The target was a NUDIX domain-containing protein from an unclassified Micromonospora.

Target sequence: MTRVRAAAGVLLRDQTGRVLLVHPVYKDVWEVPGATVEPDESPADACTREIREELGLSIPAGALLCVDWVPASPPWDGGLMFVFDGGVLTADQIAAMRLCPDELDGFQFVEPGRLDEVLIPDWLGGSP

Starting nanobody, numbered sequentially along the chain: EVQLVESGGGLVQAGGSLRLSCAASGSLFNVYITGWYRQAPGKQRVVVASIYDNGTTNYSNSVKGRFTISRDNAKNTVYLQMNSLKPEDTAVYYCWLLRGNIGNYWGQGTQVTVSS

A model of the two together, with the target as the first chain:
Amino acid sequence: MTRVRAAAGVLLRDQTGRVLLVHPVYKDVWEVPGATVEPDESPADACTREIREELGLSIPAGALLCVDWVPASPPWDGGLMFVFDGGVLTADQIAAMRLCPDELDGFQFVEPGRLDEVLIPDWLGGSP
Amino acid sequence: EVQLVESGGGLVQAGGSLRLSCAASGSLFNVYITGWYRQAPGKQRVVVASIYDNGTTNYSNSVKGRFTISRDNAKNTVYLQMNSLKPEDTAVYYCWLLRGNIGNYWGQGTQVTVSS
């Protein structure tokens, strides 16, 4: 029986169409908000939980956009990343957003054209 | 630190116009989003209009077509032109801005009262 780890991420955009990326305090990369899926938790529930815990927002996970294999990179054992649509943030939601300071030290909204080669084709195209 | 000072509020008859100004003590060039909120008596503070660093604007449905937001980064000022005012527009209007991931800044508010 094959067992893999699962993570859930969310694609959130602002009203200009830019994509929200966050910067974790413990690594020097910009990524979509996301969390490891916990026991007895679906990837969609993990997505909703992450938005609340790390961003302070109540937004349900929308449509599943893609699932991608993320290779092992310690401390991550390798596994599946489920990416959900989080929709478009309003000015009210952006004003109310509160980053968890133990987890994140920054955010930015990035034009999709600067991300198109990294995220969407691989995640949507799926496995070879 | 950024300080925000609103001006231009007052009493106006229904159908009239007002122009609110919000002077920022710091540069607006690094401000990702700024805008105007309002708080009517007994209500929560809600967004009225917002403008992004790239000039994109958004309006609440209740003011769309009547209010216009603009920003003059050279003068470090944000404006709200309010036309066709209604009694339901009566509120304290607050200027707001977000500087990257530093945080939100709010003004002290200016009262707008629209008489019938």

All structures and binding effects described here were computed, not measured.

By the model's reckoning, the Tyr32→Arg/Thr56→His/Asn104→Ser variant was a far weaker binder than the starting design, the current lead. In the lead, Tyr32 of CDR1 hydrogen-bonded to target Asp14 and lay against target Ile94 and Phe109. Thr56 of CDR2 touched target Thr16, and Asn104 of CDR3 hydrogen-bonded to the backbone of target Ala95. The variant could not be placed reliably on the target, and no single substitution could be blamed.

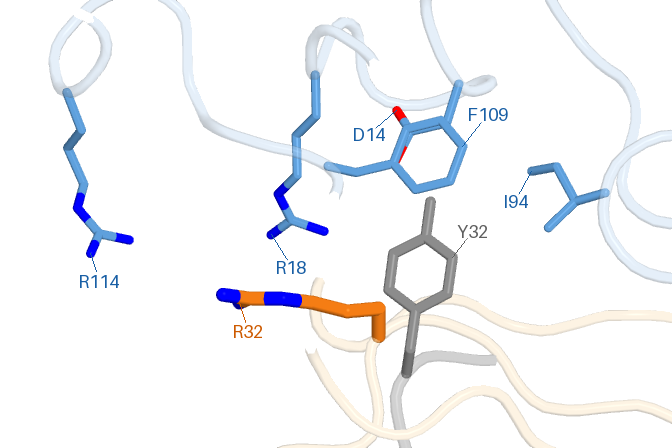
Tyr32→Arg near target Asp14, Ile94 and Phe109, with the old side chain in gray, the new one in orange and target residues in blue. Each close-up shows one of several predicted models, with close polar atoms joined by dashes; some don't hold up in repeat predictions, and the text doesn't count them.

Ser50→Leu/Asn58→Gln, both in CDR2, appeared highly detrimental to predicted binding. Leu50 pressed against target Ala91, which serine had only grazed, while Gln58 kept the contact with target Gln15. Elsewhere, binder Ile33 lost its packing on Ala91, framework Tyr37 its hydrogen bond to that residue's backbone, and binder Tyr52 its hydrogen bond to Gln15. The bulkier leucine may have crowded its neighbors away from the target.

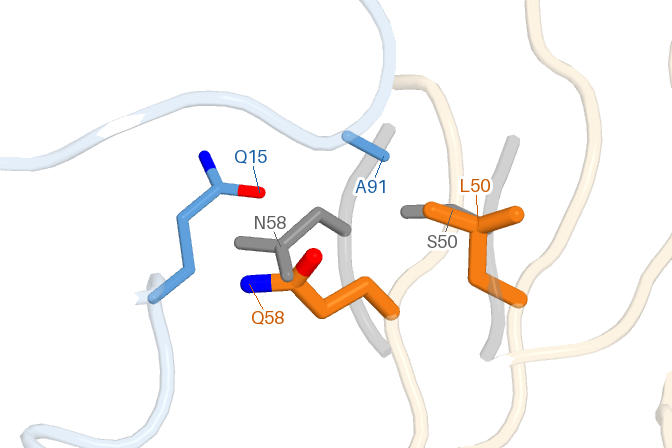
Ser50→Leu and Asn58→Gln with target Gln15 and Ala91.

Applied to this binder, Tyr32→Glu/Asn54→Thr/Trp96→Tyr was predicted to be very harmful to binding. No dependable complex emerged. Asn54 of CDR2 had merely brushed target Thr16 and Arg18, whereas Trp96 of CDR3 had rested on target Ala95. Glutamate at 32 removed a ring and would have brought negative charge close to target Asp14, a plausible cause, though not one tested separately.

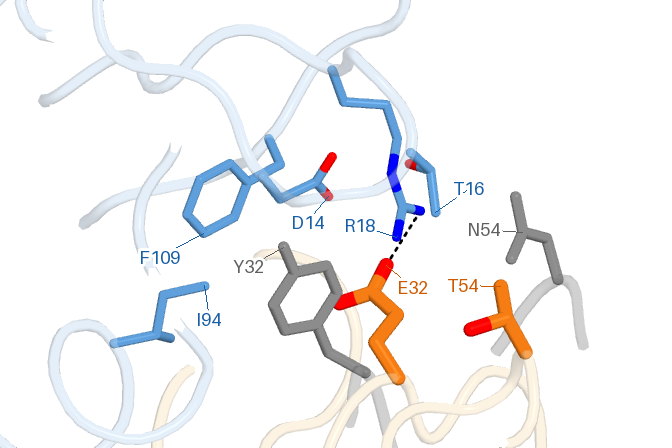
Tyr32→Glu and Asn54→Thr near target Asp14, Thr16, Arg18, Ile94 and Phe109.

The computed affinity conferred by Tyr32→Asn/Thr56→Ala trailed far behind that of the current lead. The binding position was again uncertain. Asparagine can form hydrogen bonds, but lacks tyrosine's reach and its broad surface for covering target Ile94 and Phe109. Alanine also offered less than threonine for packing against target Thr16.

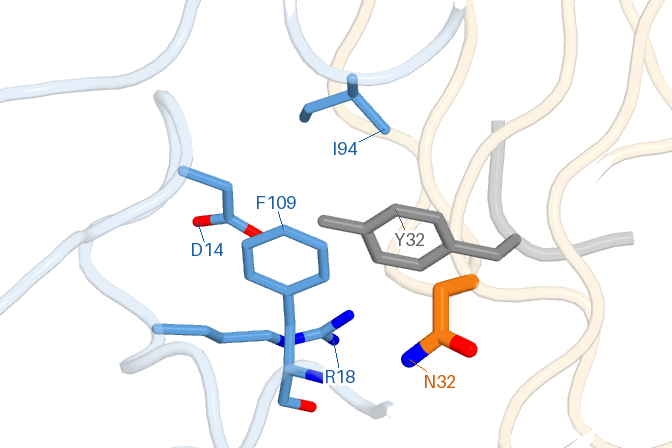
Tyr32→Asn near target Asp14, Ile94 and Phe109.

With Tyr52→Phe/Asp53→Asn/Gly100→Asn, modelled binding weakened sharply. In CDR2, Tyr52 had lain along target Asp14, Gln15 and Thr16 and hydrogen-bonded to Gln15, while Asp53 had formed a salt bridge with target Arg18. The substitutions removed the hydroxyl of one and the charge of the other, and added a side chain where Gly100 of CDR3 skimmed target Phe107. Any of these might explain why no credible complex was found.

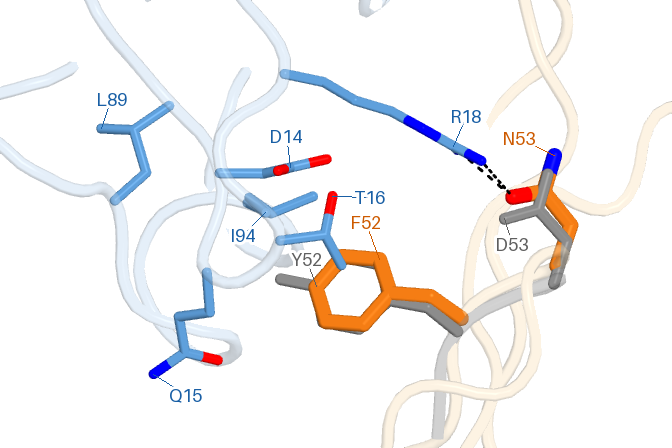
Tyr52→Phe and Asp53→Asn near target Asp14, Gln15, Thr16 and Arg18.

The model rated the Tyr52→Met/Leu98→Ile variant a weaker binder than the current lead. Met52 touched target Asp14 but gave up tyrosine's contacts with Gln15 and Thr16. In CDR3, Ile98 kept leucine's contact with target Phe107 and added Ile94, while framework Val47 reached target Ala91. However, binder Tyr32 left Ile94, Ile33 left Ala91, and Tyr37 lost its hydrogen bond to the Ala91 backbone. The new packing apparently did not repay these losses.

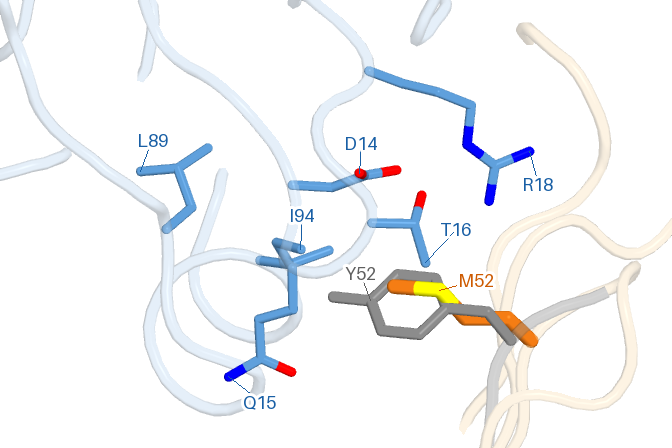
Tyr52→Met near target Asp14, Gln15 and Thr16.

Tyr52→Leu alone appeared severely detrimental to computed binding. The variant had no trustworthy placement. Leucine is shorter than tyrosine and its side chain cannot hydrogen-bond to target Gln15, which suggested that the interface, as it then stood, relied on the tyrosine's hold along target residues 14 to 16.

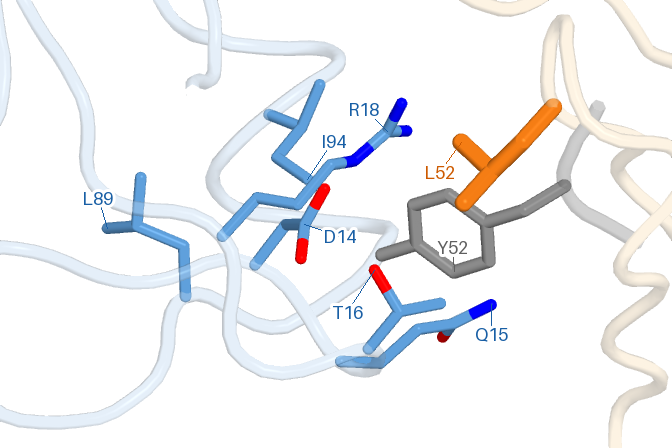
Tyr52→Leu near target Asp14, Gln15 and Thr16.

Tyr32→Arg/Ser50→Tyr was predicted to be strongly unfavorable for binding the target. No convincing complex formed. Arginine could in principle pair with target Asp14, but would be a poor replacement for a ring against Ile94 and Phe109. Tyrosine at 50 also put a large side chain where serine had sat close to target Gln15 and Ala91, so crowding was another possibility.

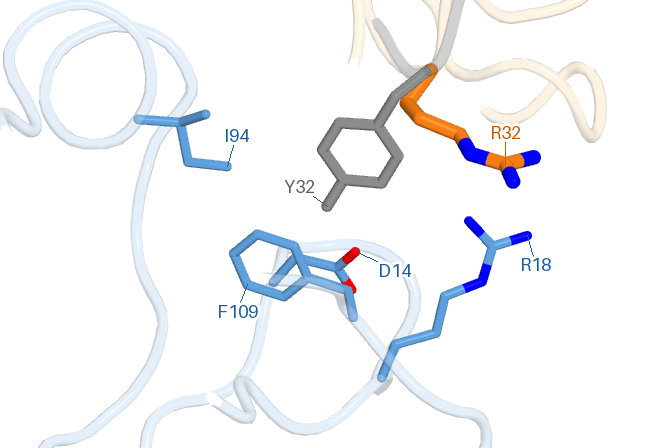
Tyr32→Arg near target Asp14, Ile94 and Phe109, with the variant superimposed on the earlier design's pose.

The modelled affinity conferred by Tyr52→Glu/Asn101→Asp fell far below that of the current lead. Tyr52 had packed against target Asp14, and Asn101 of CDR3 against target Gly106 and Phe107. Both substitutions added negative charge, and glutamate may have been repelled by Asp14, but the variant gave no reliable structure in which to check this.

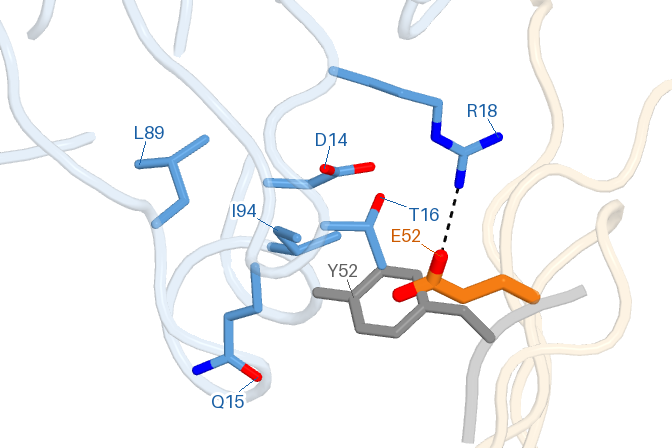
Tyr52→Glu near target Asp14, Gln15, Thr16 and Arg18.

With Ile102→Gly, predicted binding improved. This CDR3 isoleucine had made no lasting contact, and glycine only grazed target Leu99 and Phe107. The gains lay elsewhere: binder Gly100 formed a backbone-to-backbone hydrogen bond with Phe107, Tyr32 packed against the same residue, and Trp96 reached target Ile94. Packing was lost between binder Ile33 and target Ala91, Tyr52 and target Gln15, and Asn101 and target Gly106. Glycine permits backbone angles that isoleucine disfavors, and probably let the loop settle against the strand carrying Phe107. This variant became the current lead.

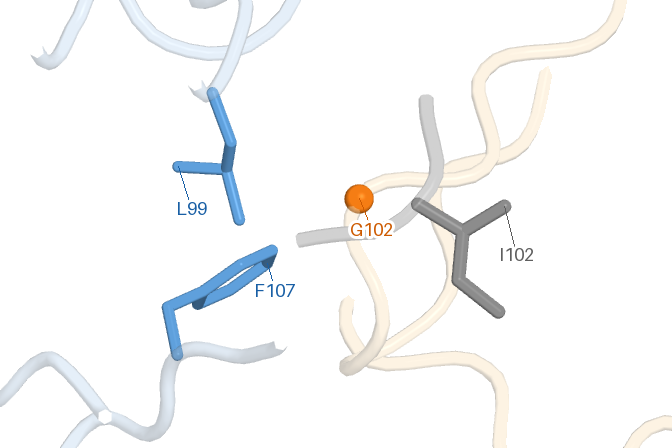
Ile102→Gly near target Leu99 and Phe107, with the old binder superimposed on the new pose.

By the model's estimate, the Tyr32→Pro/Asp53→Thr/Leu98→Pro variant bound far more weakly than the current lead. Pro32 lost the hydrogen bond and packing of tyrosine, only brushing target Arg18 and Phe109. Thr53 reduced the salt bridge with Arg18 to a hydrogen bond, and Pro98 kept target Ile94 but lost Phe107. Binder Ile33 gained packing on target Ala91 and Ile94, and Tyr52 a hydrogen bond to the target's Gln15 backbone, but these apparently could not make up for uncovering the phenylalanines.

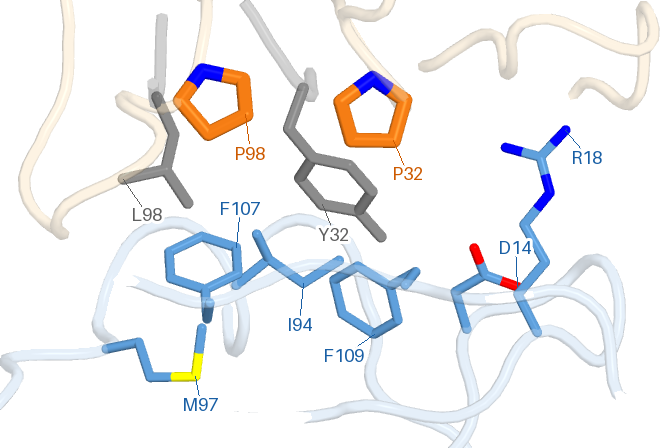
Tyr32→Pro and Leu98→Pro with target Asp14, Ile94, Phe107 and Phe109.

Tyr32→Gly/Ser50→Thr/Gly102→Asp appeared very damaging to binding in the model. Gly32 retained none of tyrosine's contacts, and Asp102 lost glycine's light touch on target Leu99 and Phe107. Thr50, like serine, only skimmed target Ala91, and binder Asn104 gained packing on target Ala95. Removing the ring was the most conspicuous loss, although the change at 102 also discarded the previous beneficial substitution.

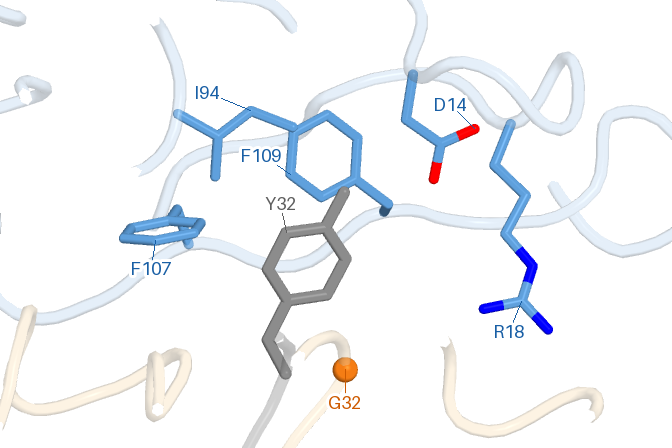
Tyr32→Gly near target Asp14, Ile94, Phe107 and Phe109.

Applied to the current lead, Asn58→Asp was predicted to be about neutral for binding. Asn58 had hydrogen-bonded to target Gln15 in this lead, whereas the similarly sized aspartate made only glancing contact. That hydrogen bond therefore seemed to contribute little, perhaps because water can satisfy such polar groups equally well. The substitution was not retained at this stage.

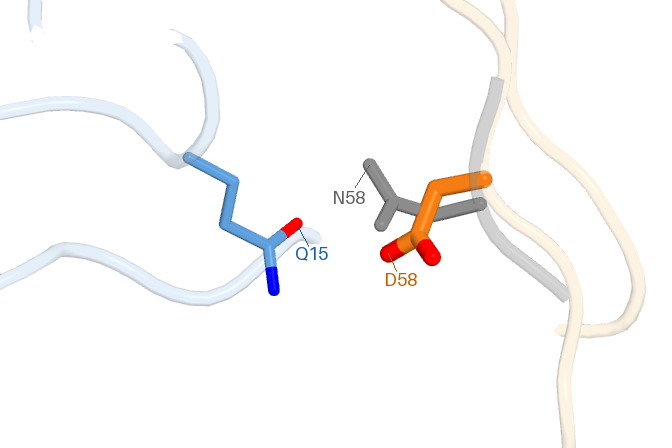
Asn58→Asp beside target Gln15.

The affinity computed for Tyr52→Thr lagged far behind that of the current lead. Tyrosine had packed on target Asp14 and Thr16 and hydrogen-bonded to Gln15, and without it the binder's position became uncertain. Threonine kept a hydroxyl, but probably on too short a side chain to reproduce those contacts.

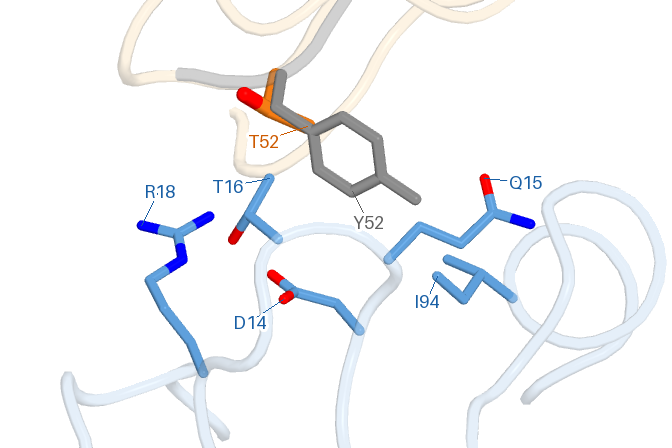
Tyr52→Thr near target Asp14, Gln15 and Thr16.

With Tyr52→Leu/Asn58→Asp/Asn104→His, modelled binding strengthened. Leu52 and Asp58 packed against target Gln15 instead of hydrogen-bonding to it, and position 52 let go of target Asp14 and Thr16. Where Asn104 had bonded to the backbone of target Ala95, histidine packed on Ala95 and Arg98 and hydrogen-bonded to both Arg98 and the Met97 backbone. Its ring, at once flat and polar, suited this stretch where a helix gives way to a loop.

Because Asn58→Asp alone had been neutral and Tyr52→Leu alone very harmful in the starting design, His104 was the likeliest source of the gain, though it was never isolated. A firmer hold through CDR3 may have made the tyrosine dispensable. All three substitutions were carried forward.

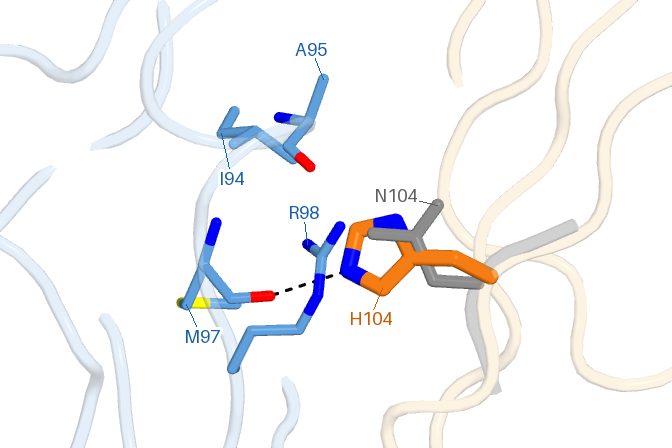
Asn104→His with target Ala95, Met97 and Arg98.

The model judged the Leu52→Tyr/Thr56→Val/Gly100→Ser variant about as good a binder as the current lead. Tyr52 recovered its packing on target Asp14 and Thr16 and its hydrogen bond to Gln15, to which binder Asp58 now also bonded. Val56 kept target Thr16 but lost Gln15. Ser100 preserved the backbone hydrogen bond with target Phe107, so a small side chain could fit there. The restored contacts brought no net advantage in this combination, and the lead was unchanged.

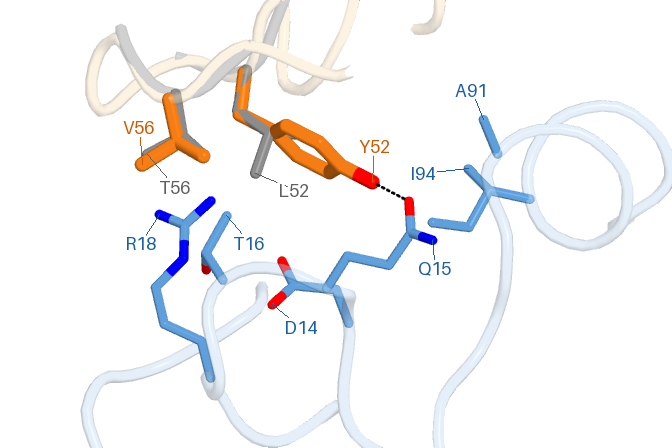
Leu52→Tyr and Thr56→Val with target Asp14, Gln15 and Thr16.

Tyr32→Lys/Gly100→Phe appeared strongly detrimental to predicted binding. No well-defined complex was obtained. Lysine offered a charge complementary to target Asp14, but no ring to lay against Ile94, Phe107 and Phe109. A bulky phenylalanine at 100 may also have obstructed the close backbone approach to target Phe107.

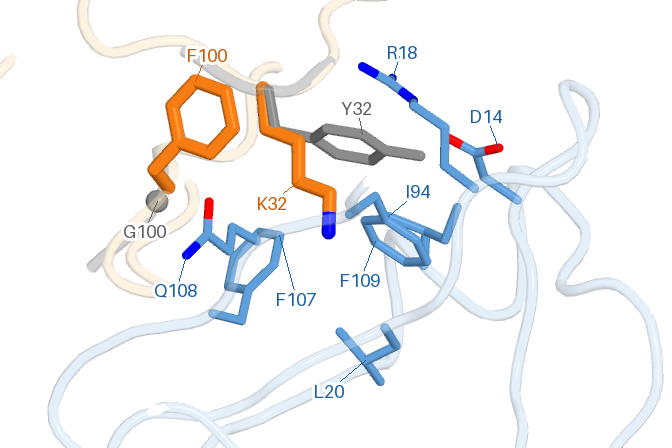
Tyr32→Lys and Gly100→Phe near target Asp14, Ile94, Phe107 and Phe109, with the variant superimposed on the earlier design's pose.

Applied to this binder, Arg99→Tyr/Gly103→Lys was predicted to be beneficial for binding the target. Both positions lie in CDR3. Tyr99, like arginine before it, only brushed target Phe107, and neither glycine nor lysine at 103 made a persistent contact. The contacts did not explain the gain, although an effect on loop shape was conceivable. Both substitutions were kept.

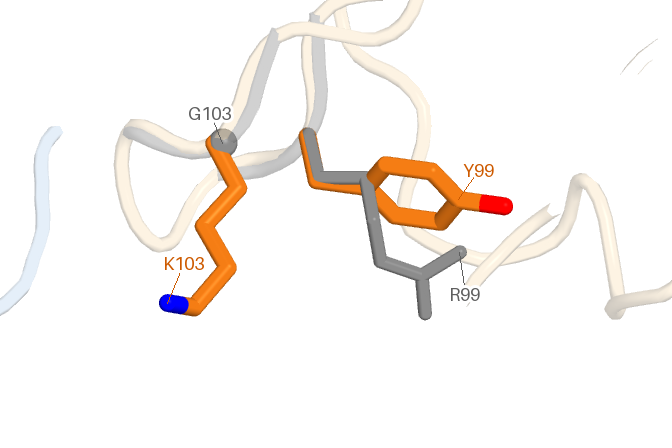
Arg99→Tyr and Gly103→Lys, with no target residue close enough to be drawn.

This variant was the best design overall, with a confidently modelled interface and far stronger predicted binding than the starting nanobody. It carried Tyr52→Leu/Asn58→Asp/Arg99→Tyr/Ile102→Gly/Gly103→Lys/Asn104→His.

Final sequence: EVQLVESGGGLVQAGGSLRLSCAASGSLFNVYITGWYRQAPGKQRVVVASILDNGTTDYSNSVKGRFTISRDNAKNTVYLQMNSLKPEDTAVYYCWLLYGNGKHYWGQGTQVTVSS

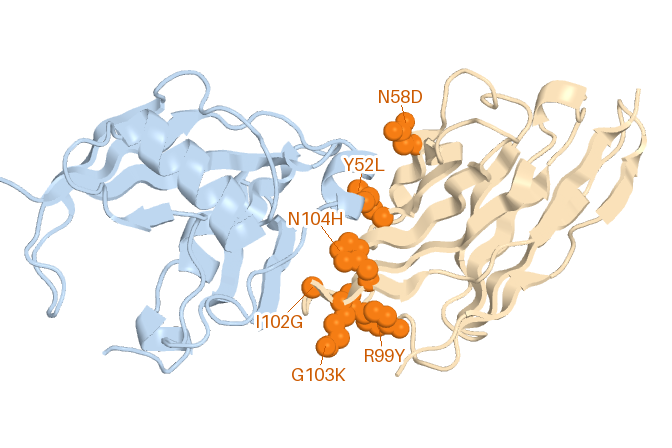
The final complex, with the target in pale blue, the binder in pale orange and the side chains that differ from the start as orange spheres.

For this target, the predictions favored covering the hydrophobic patch of Ile94, Phe107 and Phe109 and securing its polar edges. Binder Tyr32 did both, laying its ring on the patch while hydrogen-bonding to target Asp14. Every variant that replaced it fared far worse, though each had other substitutions too. Binder Trp96 and Leu98 added nonpolar packing, and framework Tyr37 and Val47 held the target helix at Ala91 and Asp92. The favored designs also kept an acidic residue at 53 opposite target Arg18.

In CDR3, the predictions favored glycine at 102, a small residue at 100 whose backbone could pair with target Phe107, and histidine at 104 against target Ala95, Met97 and Arg98, with Tyr99 and Lys103 helping as a pair for unclear reasons. Position 52 preferred tyrosine against the target's Gln15 loop, with leucine succeeding only in a later design that included His104, while 58 accepted asparagine or aspartate. The changes to avoid, on these predictions, were loss of the ring at 32, bulk at 50 or 100, and short or acidic side chains at 52.